# An antibody Fv against a Halogranum DprA winged helix domain

The starting design is an antibody Fv that sits across a strand and several loops of its target, a DprA winged helix domain-containing protein from Halogranum, possibly represented here by just one domain.

Target: MRNSRTPLSASAEEALDLLRPEIEATSTGLSRSTAESRLADREFTADDAAAVLTELLQKGYLYEVDGLLRLP

Starting Fv: VH: QVQLQESGPGLVKPSETLSLTCAVSGYSINGNPPWGWIRQPPGKGLEWIGSIINSGFTYYNPSLKSRVTISVDTSKNQFSLKLSSVTAADTAVYYCAGEIGSVKGLSNWGQGTLVTVSS VL: QSVLTQPPSVSAAPGQKVTISCSGSSSNIGRRGVSWYQQLPGTAPKKLIYDNSKRLSGIPDRFSGSKSGTSATLGITGLQTGDEADYYCGTQDSDQGEVFGGGTKLEIK

The two are predicted to dock like this:
Amino acid sequence: MRNSRTPLSASAEEALDLLRPEIEATSTGLSRSTAESRLADREFTADDAAAVLTELLQKGYLYEVDGLLRLP
Amino acid sequence: QVQLQESGPGLVKPSETLSLTCAVSGYSINGNPPWGWIRQPPGKGLEWIGSIINSGFTYYNPSLKSRVTISVDTSKNQFSLKLSSVTAADTAVYYCAGEIGSVKGLSNWGQGTLVTVSS
Amino acid sequence: QSVLTQPPSVSAAPGQKVTISCSGSSSNIGRRGVSWYQQLPGTAPKKLIYDNSKRLSGIPDRFSGSKSGTSATLGITGLQTGDEADYYCGTQDSDQGEVFGGGTKLEIK
Repeated sequence: MRNSRTPLSASAEEALDLLRPEIEATSTGLSRSTAESRLADREFTADDAAAVLTELLQKGYLYEVDGLLRLP
Repeated sequence: QVQLQESGPGLVKPSETLSLTCAVSGYSINGNPPWGWIRQPPGKGLEWIGSIINSGFTYYNPSLKSRVTISVDTSKNQFSLKLSSVTAADTAVYYCAGEIGSVKGLSNWGQGTLVTVSS
Repeated sequence: QSVLTQPPSVSAAPGQKVTISCSGSSSNIGRRGVSWYQQLPGTAPKKLIYDNSKRLSGIPDRFSGSKSGTSATLGITGLQTGDEADYYCGTQDSDQGEVFGGGTKLEIK
């Protein structure tokens, strides 16, 4: 962990671990809709996927540029 | 297009706080990309100091983190660096930079400003 | 000590080619894209390459980048005297944040 950040819920931590490799592999970042689709593939409901992405953004574990999710 | 410009005192006394501002033009700092500070001691390499995203979260080089504060003033489209308790080892050219648009990583750098720490 | 290791210098004649290496680890180059910067004497760093191999707009194709495992390479062909500069690799590290190599001075005969 680079710096102190507010701890994630268990589901948000799982979501981050699932998304990290794909976000790292993309040239420009991962769209929010693609991220939600990947989480849905791993048993997140639509509501839970949206909630965990919102948590990740609000707590600074992800950021967004031009609609694309990136890792700090 | 997008320009970043550092400003602040070029001379700082030991034990005082180094304070710099980066003005961003041609791009809204509200865009949530990371905004960062990098320094380069004369004749030496580049050292990342830290970055901030528009949500206010900061990431600092662990070796400097106890002395560094980076902040954003969205109303002025600026971000700032404060480095406390400076010594001669903090003498360097200081650059601000941003991750802008589709180019990942620090793509847009300022011209740099020399800060000398001396009595 | 730089997190990423570069040779301190390389040299070649005008018109020839050179490669500059950047060695890291699984916590940085092994998982994140590598950027390359040129710093001409007395100037700010200029990003040449991002995401391992993508050139920024206006960078000629004689500059190229690649990555294999935990190492990255900058290639420069058709060397010109104006290429004499310091070259840095950079990436993100899982623990250290943004990290740079120590820099490589390119000397042209």

All structures here are modeled rather than measured, so every effect on binding is a prediction. Binder residues are marked HC (heavy chain) or LC (light chain), numbered sequentially along each chain; unmarked residues are the target's.

HC Glu99 hydrogen-bonds to Tyr63 and forms a salt bridge with Arg70, while HC Lys104 lies against Ser27, Thr28 and Arg70. HC Ile53, Phe57 and Tyr59 cover the region around Gly60, and LC Arg31 and Arg32 face Glu24. Each variant is compared with the template, the best design so far.

## CDR-H3, CDR-H2 and neighboring CDR-L3

The modeled complex suggests that HC S102Q + LC Q92Y + LC D93Q greatly loosens binding. In the template, HC Ser102 grazes Ser27, Thr28 and Arg70, LC Asp93 brushes Arg2, and LC Gln92 has no stable contact. The variant cannot be placed reliably, and no single change can be blamed.

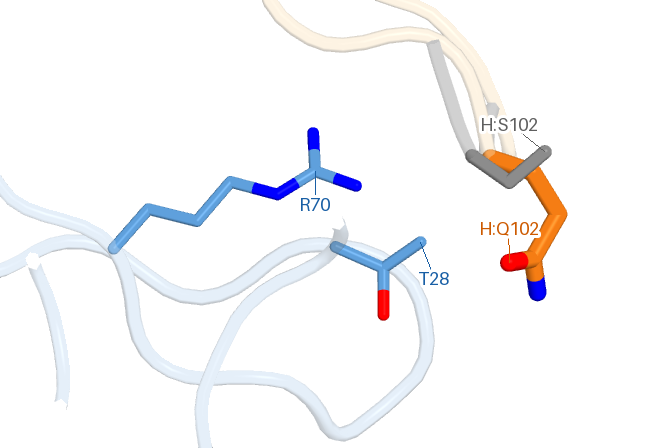
HC S102Q near Thr28 and Arg70, with the old side chain gray, the new one orange and target residues blue. The close-ups each come from a single predicted structure, whose polar contacts are dashed; a bond that most other predictions lack is treated as absent in the text.

With HC Y59H, the binder is predicted to hold the target less tightly. The tyrosine in CDR-H2 rests against Arg2, Arg5 and Pro72 and hydrogen-bonds to the Gly60 backbone. Histidine gives no dependable pose, perhaps because it is too short to do both jobs.

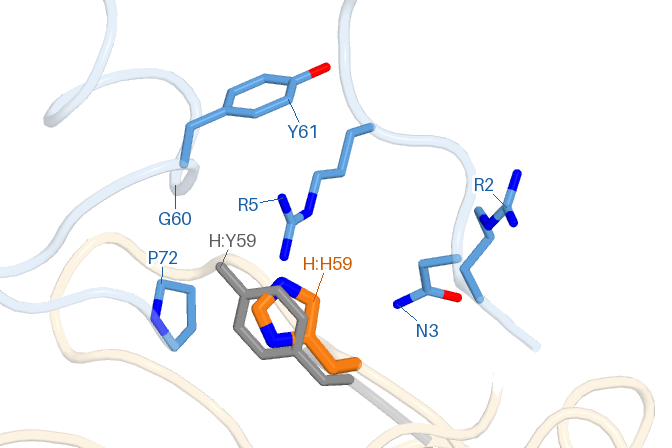
HC Y59H among Arg2, Asn3, Arg5, Gly60, Tyr61 and Pro72.

Predicted binding after HC S102D is far worse than the template's. An acid near Arg70 looks attractive, yet the complex becomes uncertain. The serine's light contacts don't explain this; the CDR-H3 loop may need a small, neutral residue here.

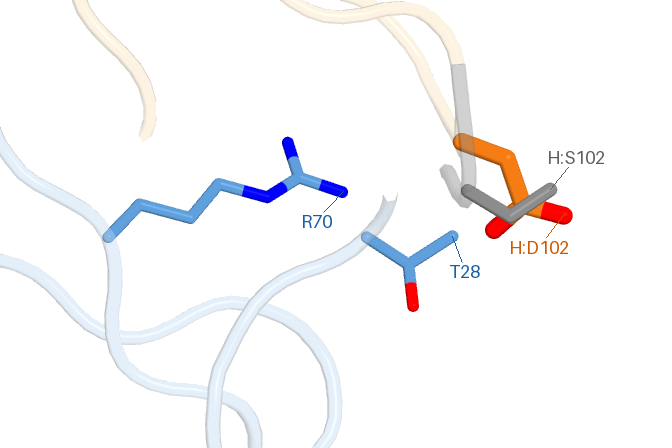
HC S102D beside Thr28 and Arg70.

Modeling suggests that HC Y59L + HC Y60L + LC G97F weakens binding sharply, leaving no trustworthy pose. The variant replaces HC Tyr59, the HC Tyr60 that touches Asn3, and a glycine skimming Arg2. Leucine cannot make HC Tyr59's side-chain hydrogen bond, a plausible but unisolated cause.

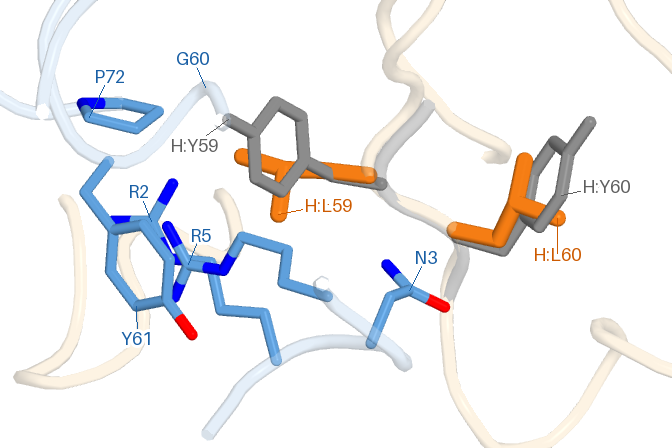
HC Y59L + HC Y60L laid onto the template's pose, with Arg2, Asn3, Arg5, Gly60, Tyr61 and Pro72.

## CDR-H1 and CDR-L3 at the rim

With HC G31P, the binder is expected to bind about as tightly as before. The glycine only brushes Glu64, and proline makes no lasting contact. LC Arg31 also stops resting against Glu24, at little apparent cost.

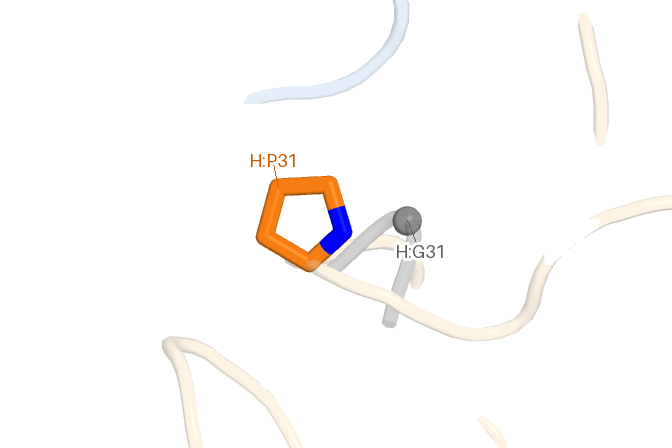
HC G31P, with no target residue close enough to draw.

Computed binding after HC P34E is on par with the template's. Proline leans on Tyr63, whereas glutamate finds no steady partner. The binder also adopts a different pose, so the tie says little about the original contact's value.

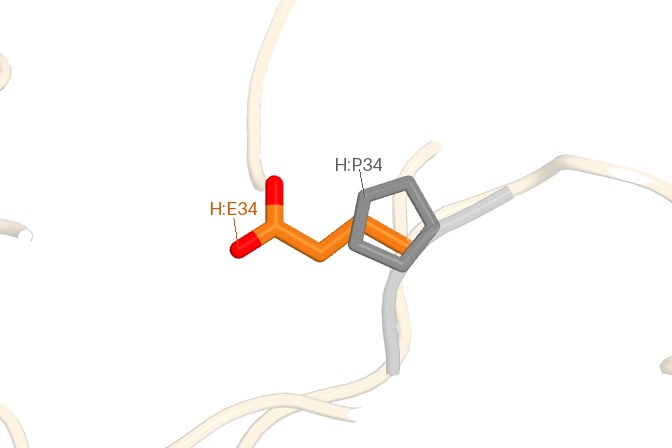
HC P34E with the old binder laid onto the new pose and no target residue close enough to draw.

The prediction for HC Y27L + HC N32I + LC G97D is much looser binding, with no reliable placement. HC Tyr27 has no stable target contact, HC Asn32 grazes Tyr63, Glu64 and Val65, and LC Gly97 skims Arg2. Such slight contacts don't explain the loss, which could reflect altered loop shapes.

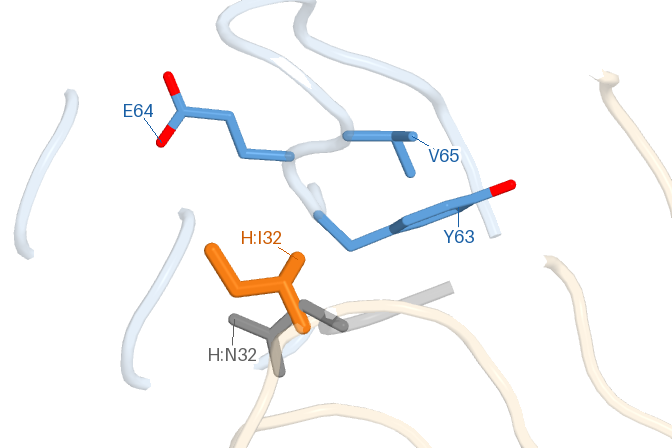
HC N32I near Tyr63, Glu64 and Val65.

With LC S94T, predicted binding stays about as tight. Serine just reaches Met1 and Arg2, and the slightly bulkier threonine holds no contact, so little seems to be at stake.

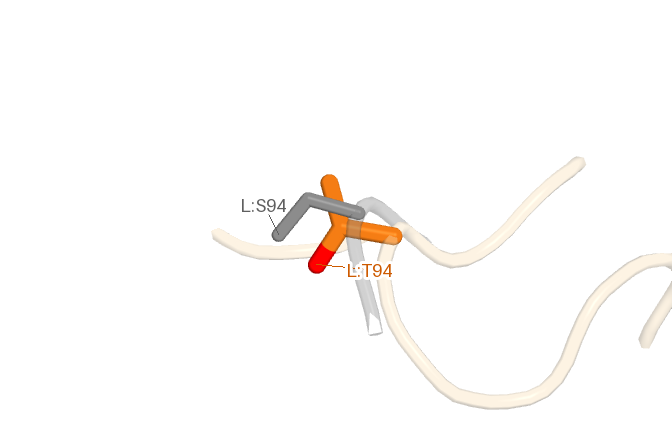
LC S94T, with no target residue near enough to show.

## Around Tyr63, Arg70 and the N-terminus

Modeled binding after HC E99N is far worse than the template's, and the pose becomes unreliable. Glutamate's carboxylate links Tyr63 and Arg70. Asparagine is shorter and neutral, so it cannot keep the salt bridge and may not reach the tyrosine.

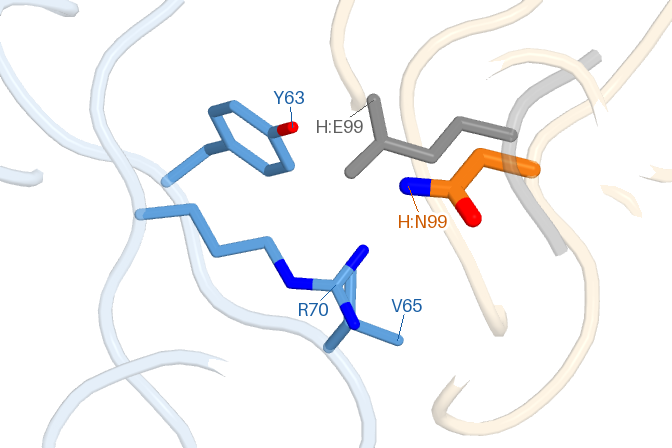
HC E99N with Tyr63, Val65 and Arg70.

The modeled complex suggests that LC Q92K tightens binding. Where glutamine had no stable contact, lysine hydrogen-bonds to Tyr63 and the Leu71 backbone and lies along Pro72. Its extra reach and terminal amine probably let it fill an unused polar site. Elsewhere, the Glu24 salt bridge passes from LC Arg31 to LC Arg32, HC Lys65 meets Asn3, and HC Lys104 gains a hydrogen bond to the Glu24 backbone. This variant becomes the template.

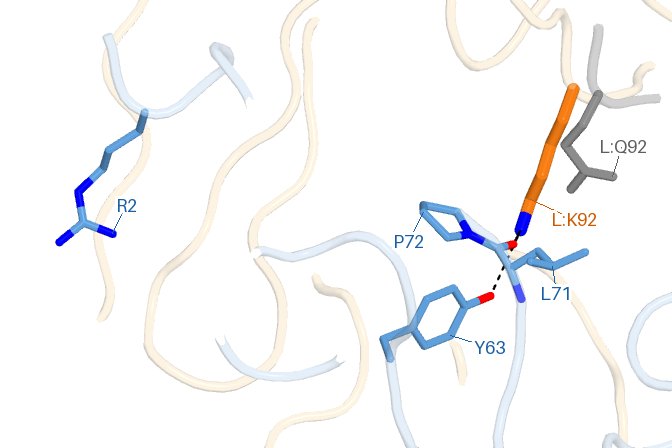
LC Q92K with Arg2, Tyr63, Leu71 and Pro72.

With LC Q96L, the binder is predicted to bind about as well. Neither side chain steadily engages the target, and HC Tyr60's lost packing against Asn3 has little apparent effect. The template stays.

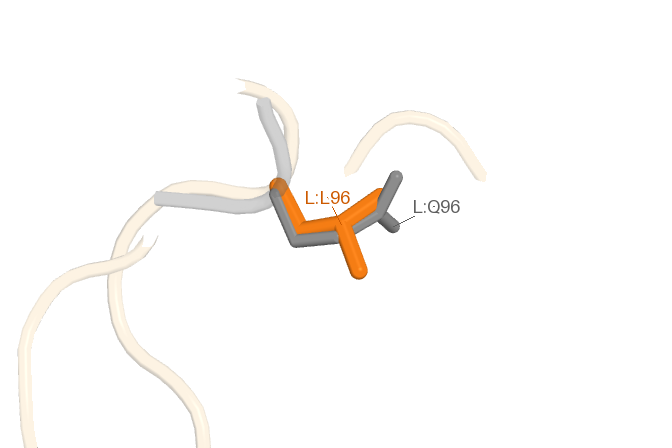
LC Q96L, with no target residue within drawing distance.

Expected binding after HC Y60T matches the template's. The tyrosine touches Asn3 and hydrogen-bonds to it through its backbone. Threonine keeps neither interaction, and HC Lys65 also leaves Asn3, suggesting that these edge contacts are dispensable. The change is not kept.

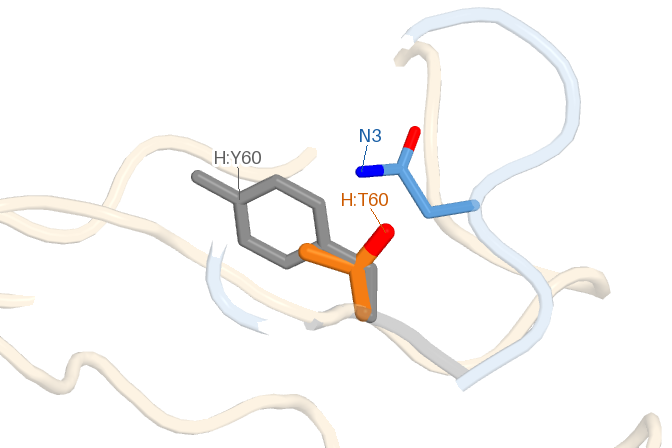
HC Y60T beside Asn3.

Modeling indicates that HC K104N strengthens binding. Lysine hydrogen-bonds to the Glu24 and Thr26 backbones and stretches across Ser27, Thr28 and Arg70; asparagine simply hydrogen-bonds to the Ser27 backbone. Removing a positive charge beside Arg70 may outweigh the lost contacts. Meanwhile, LC Asp51 settles against Ser27 and away from the like-charged Glu24, whose salt bridge returns to LC Arg31, and LC Asp95 makes a backbone hydrogen bond with Met1. This is the new template, retaining LC Q92K.

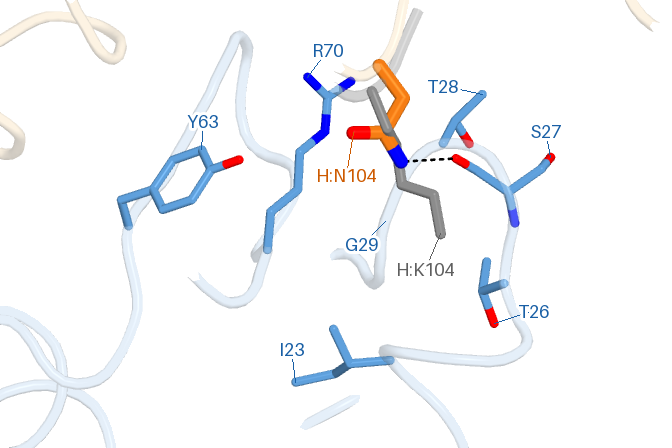
HC K104N with Ile23, Thr26, Ser27, Thr28, Gly29, Tyr63 and Arg70.

## The Gly60 loop, CDR-H3 and the Glu24 side

With HC F57Y + HC Y59E + HC S102N, the binder is predicted to bind far less tightly. HC Tyr57 keeps Gly60 but trades Lys59 for Asn3 and Arg5. HC Glu59 forms a salt bridge with Arg2, giving up the tyrosine's contacts with Met1, Asn3 and Pro72, while HC Asn102 only grazes Thr28, Asp66 and Arg70. HC Asn54 also loses Leu62 and Tyr63. The new salt bridge does not rescue the combination, though the changes cannot be judged separately.

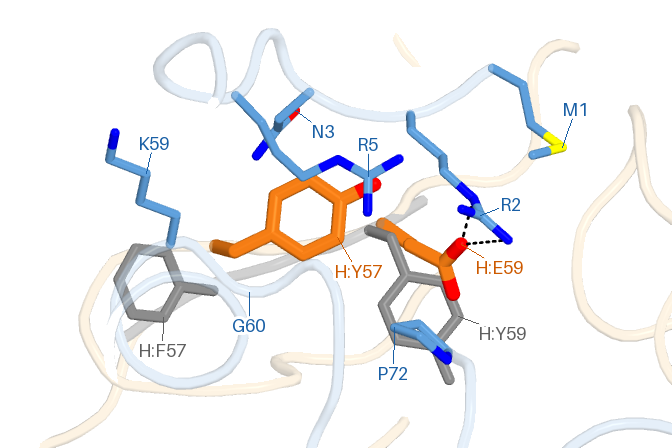
HC F57Y + HC Y59E with Met1, Arg2, Asn3, Arg5, Lys59, Gly60 and Pro72.

Computed binding after HC E99W is much worse than the template's. Tryptophan holds no stable contact, so the links to Tyr63 and Arg70 disappear, as does HC Asn104's bond to Ser27. Together with the asparagine variant, this suggests the site needs glutamate's charge and reach, which bulk cannot replace.

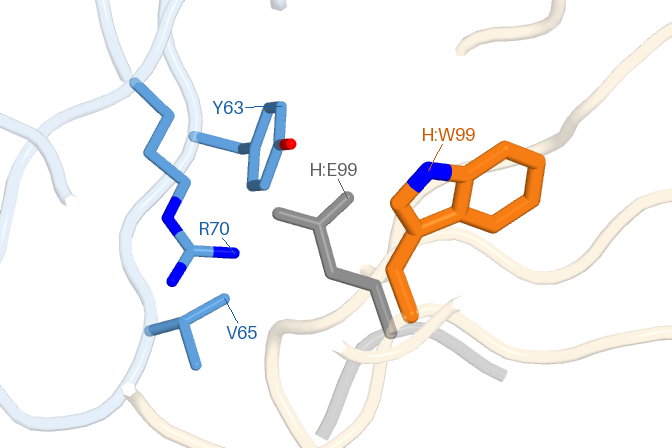
HC E99W with Tyr63, Val65 and Arg70.

The models suggest that LC R32E greatly loosens binding, and they give no convincing pose. This CDR-L1 arginine lies against Glu24 and Leu71 and hydrogen-bonds to the Leu71 and Pro72 backbones. Glutamate cannot donate those bonds and probably repels Glu24 and the target's nearby C-terminus.

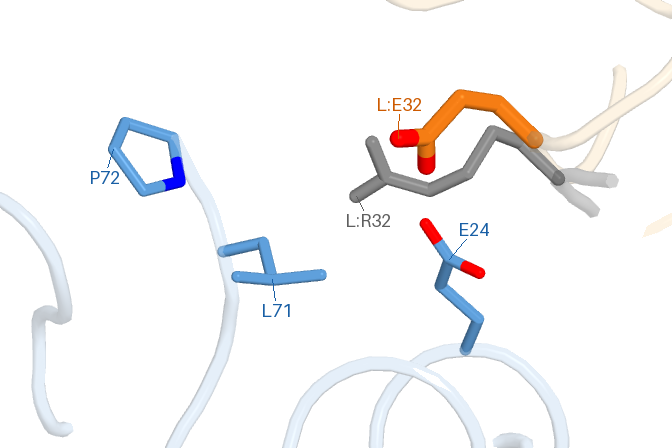
LC R32E with Glu24, Leu71 and Pro72.

With HC I100V, the binder is expected to bind about as tightly. Neither residue steadily touches the target, and losing the bonds from HC Asn54 to Leu57 and LC Asp95 to Met1 seems to matter little. Isoleucine stays.

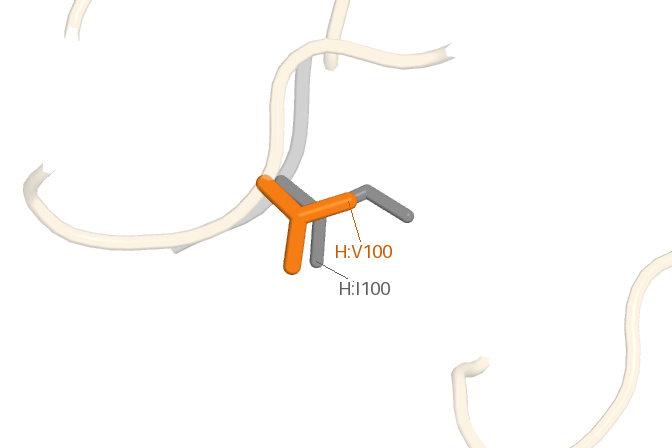
HC I100V, with no target residue close enough to appear.

Predicted binding after HC G56E + HC Y60L + HC N104P is better than the template's. HC position 56 makes no stable contact before or after, and HC Leu60 exchanges packing against Asn3 for a backbone hydrogen bond to it. HC Pro104 gives up asparagine's hydrogen bond and nestles against Ser27, Thr28 and Arg70. HC Ser102 gains a backbone bond to Arg70, while HC Asn54 loses Leu57, Leu62 and Tyr63. Proline may restore lysine's packing without its charge, but no variant isolates that effect. All three changes are kept.

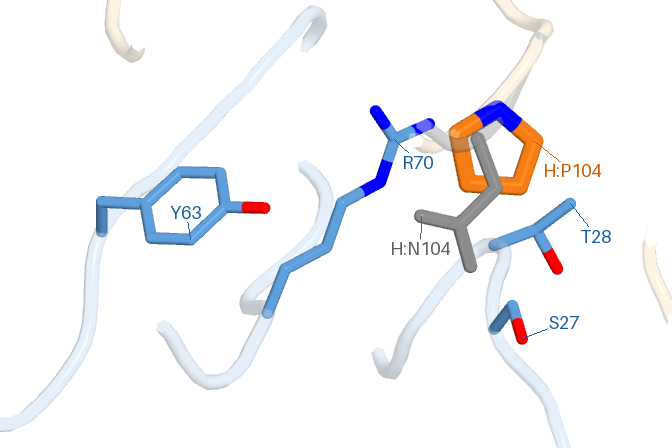
HC N104P with Ser27, Thr28, Tyr63 and Arg70.

## What the target wants

The best design overall carries HC G56E + HC Y60L + HC N104P + LC Q92K. It is predicted to bind far better than the start, with moderate confidence in the modeled interface.

Final Fv: VH: QVQLQESGPGLVKPSETLSLTCAVSGYSINGNPPWGWIRQPPGKGLEWIGSIINSEFTYLNPSLKSRVTISVDTSKNQFSLKLSSVTAADTAVYYCAGEIGSVPGLSNWGQGTLVTVSS VL: QSVLTQPPSVSAAPGQKVTISCSGSSSNIGRRGVSWYQQLPGTAPKKLIYDNSKRLSGIPDRFSGSKSGTSATLGITGLQTGDEADYYCGTKDSDQGEVFGGGTKLEIK

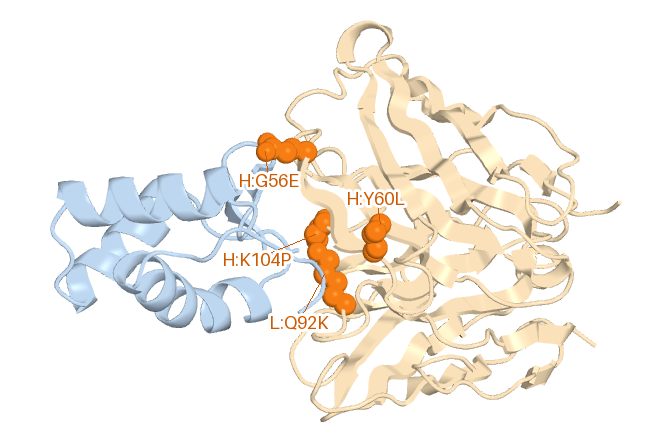
The final complex, with the target pale blue, the binder pale orange and side chains that differ from the start as orange spheres.

The predictions favor a polar core around Tyr63, Arg70 and the target's C-terminal backbone. That means glutamate at HC 99, bridging Tyr63 and Arg70, and long, positive hydrogen-bond donors at LC 92 and LC 32, lysine and arginine respectively, reaching Leu71 and Pro72.

Around that core, they favor tyrosine at HC 59 between Gly60 and Pro72, small neutral serine at HC 102, and a compact, uncharged residue at HC 104 against Ser27. HC Ile53 and Phe57 supply nonpolar packing, though neither is tested alone. HC 31, 60 and 100 and LC 94 and 96 tolerate the single changes tried, without gain.

The models argue against removing the HC 99 carboxylate, replacing HC Tyr59, putting an acid at LC 32 or HC 102, and keeping a positive charge at HC 104 beside Arg70.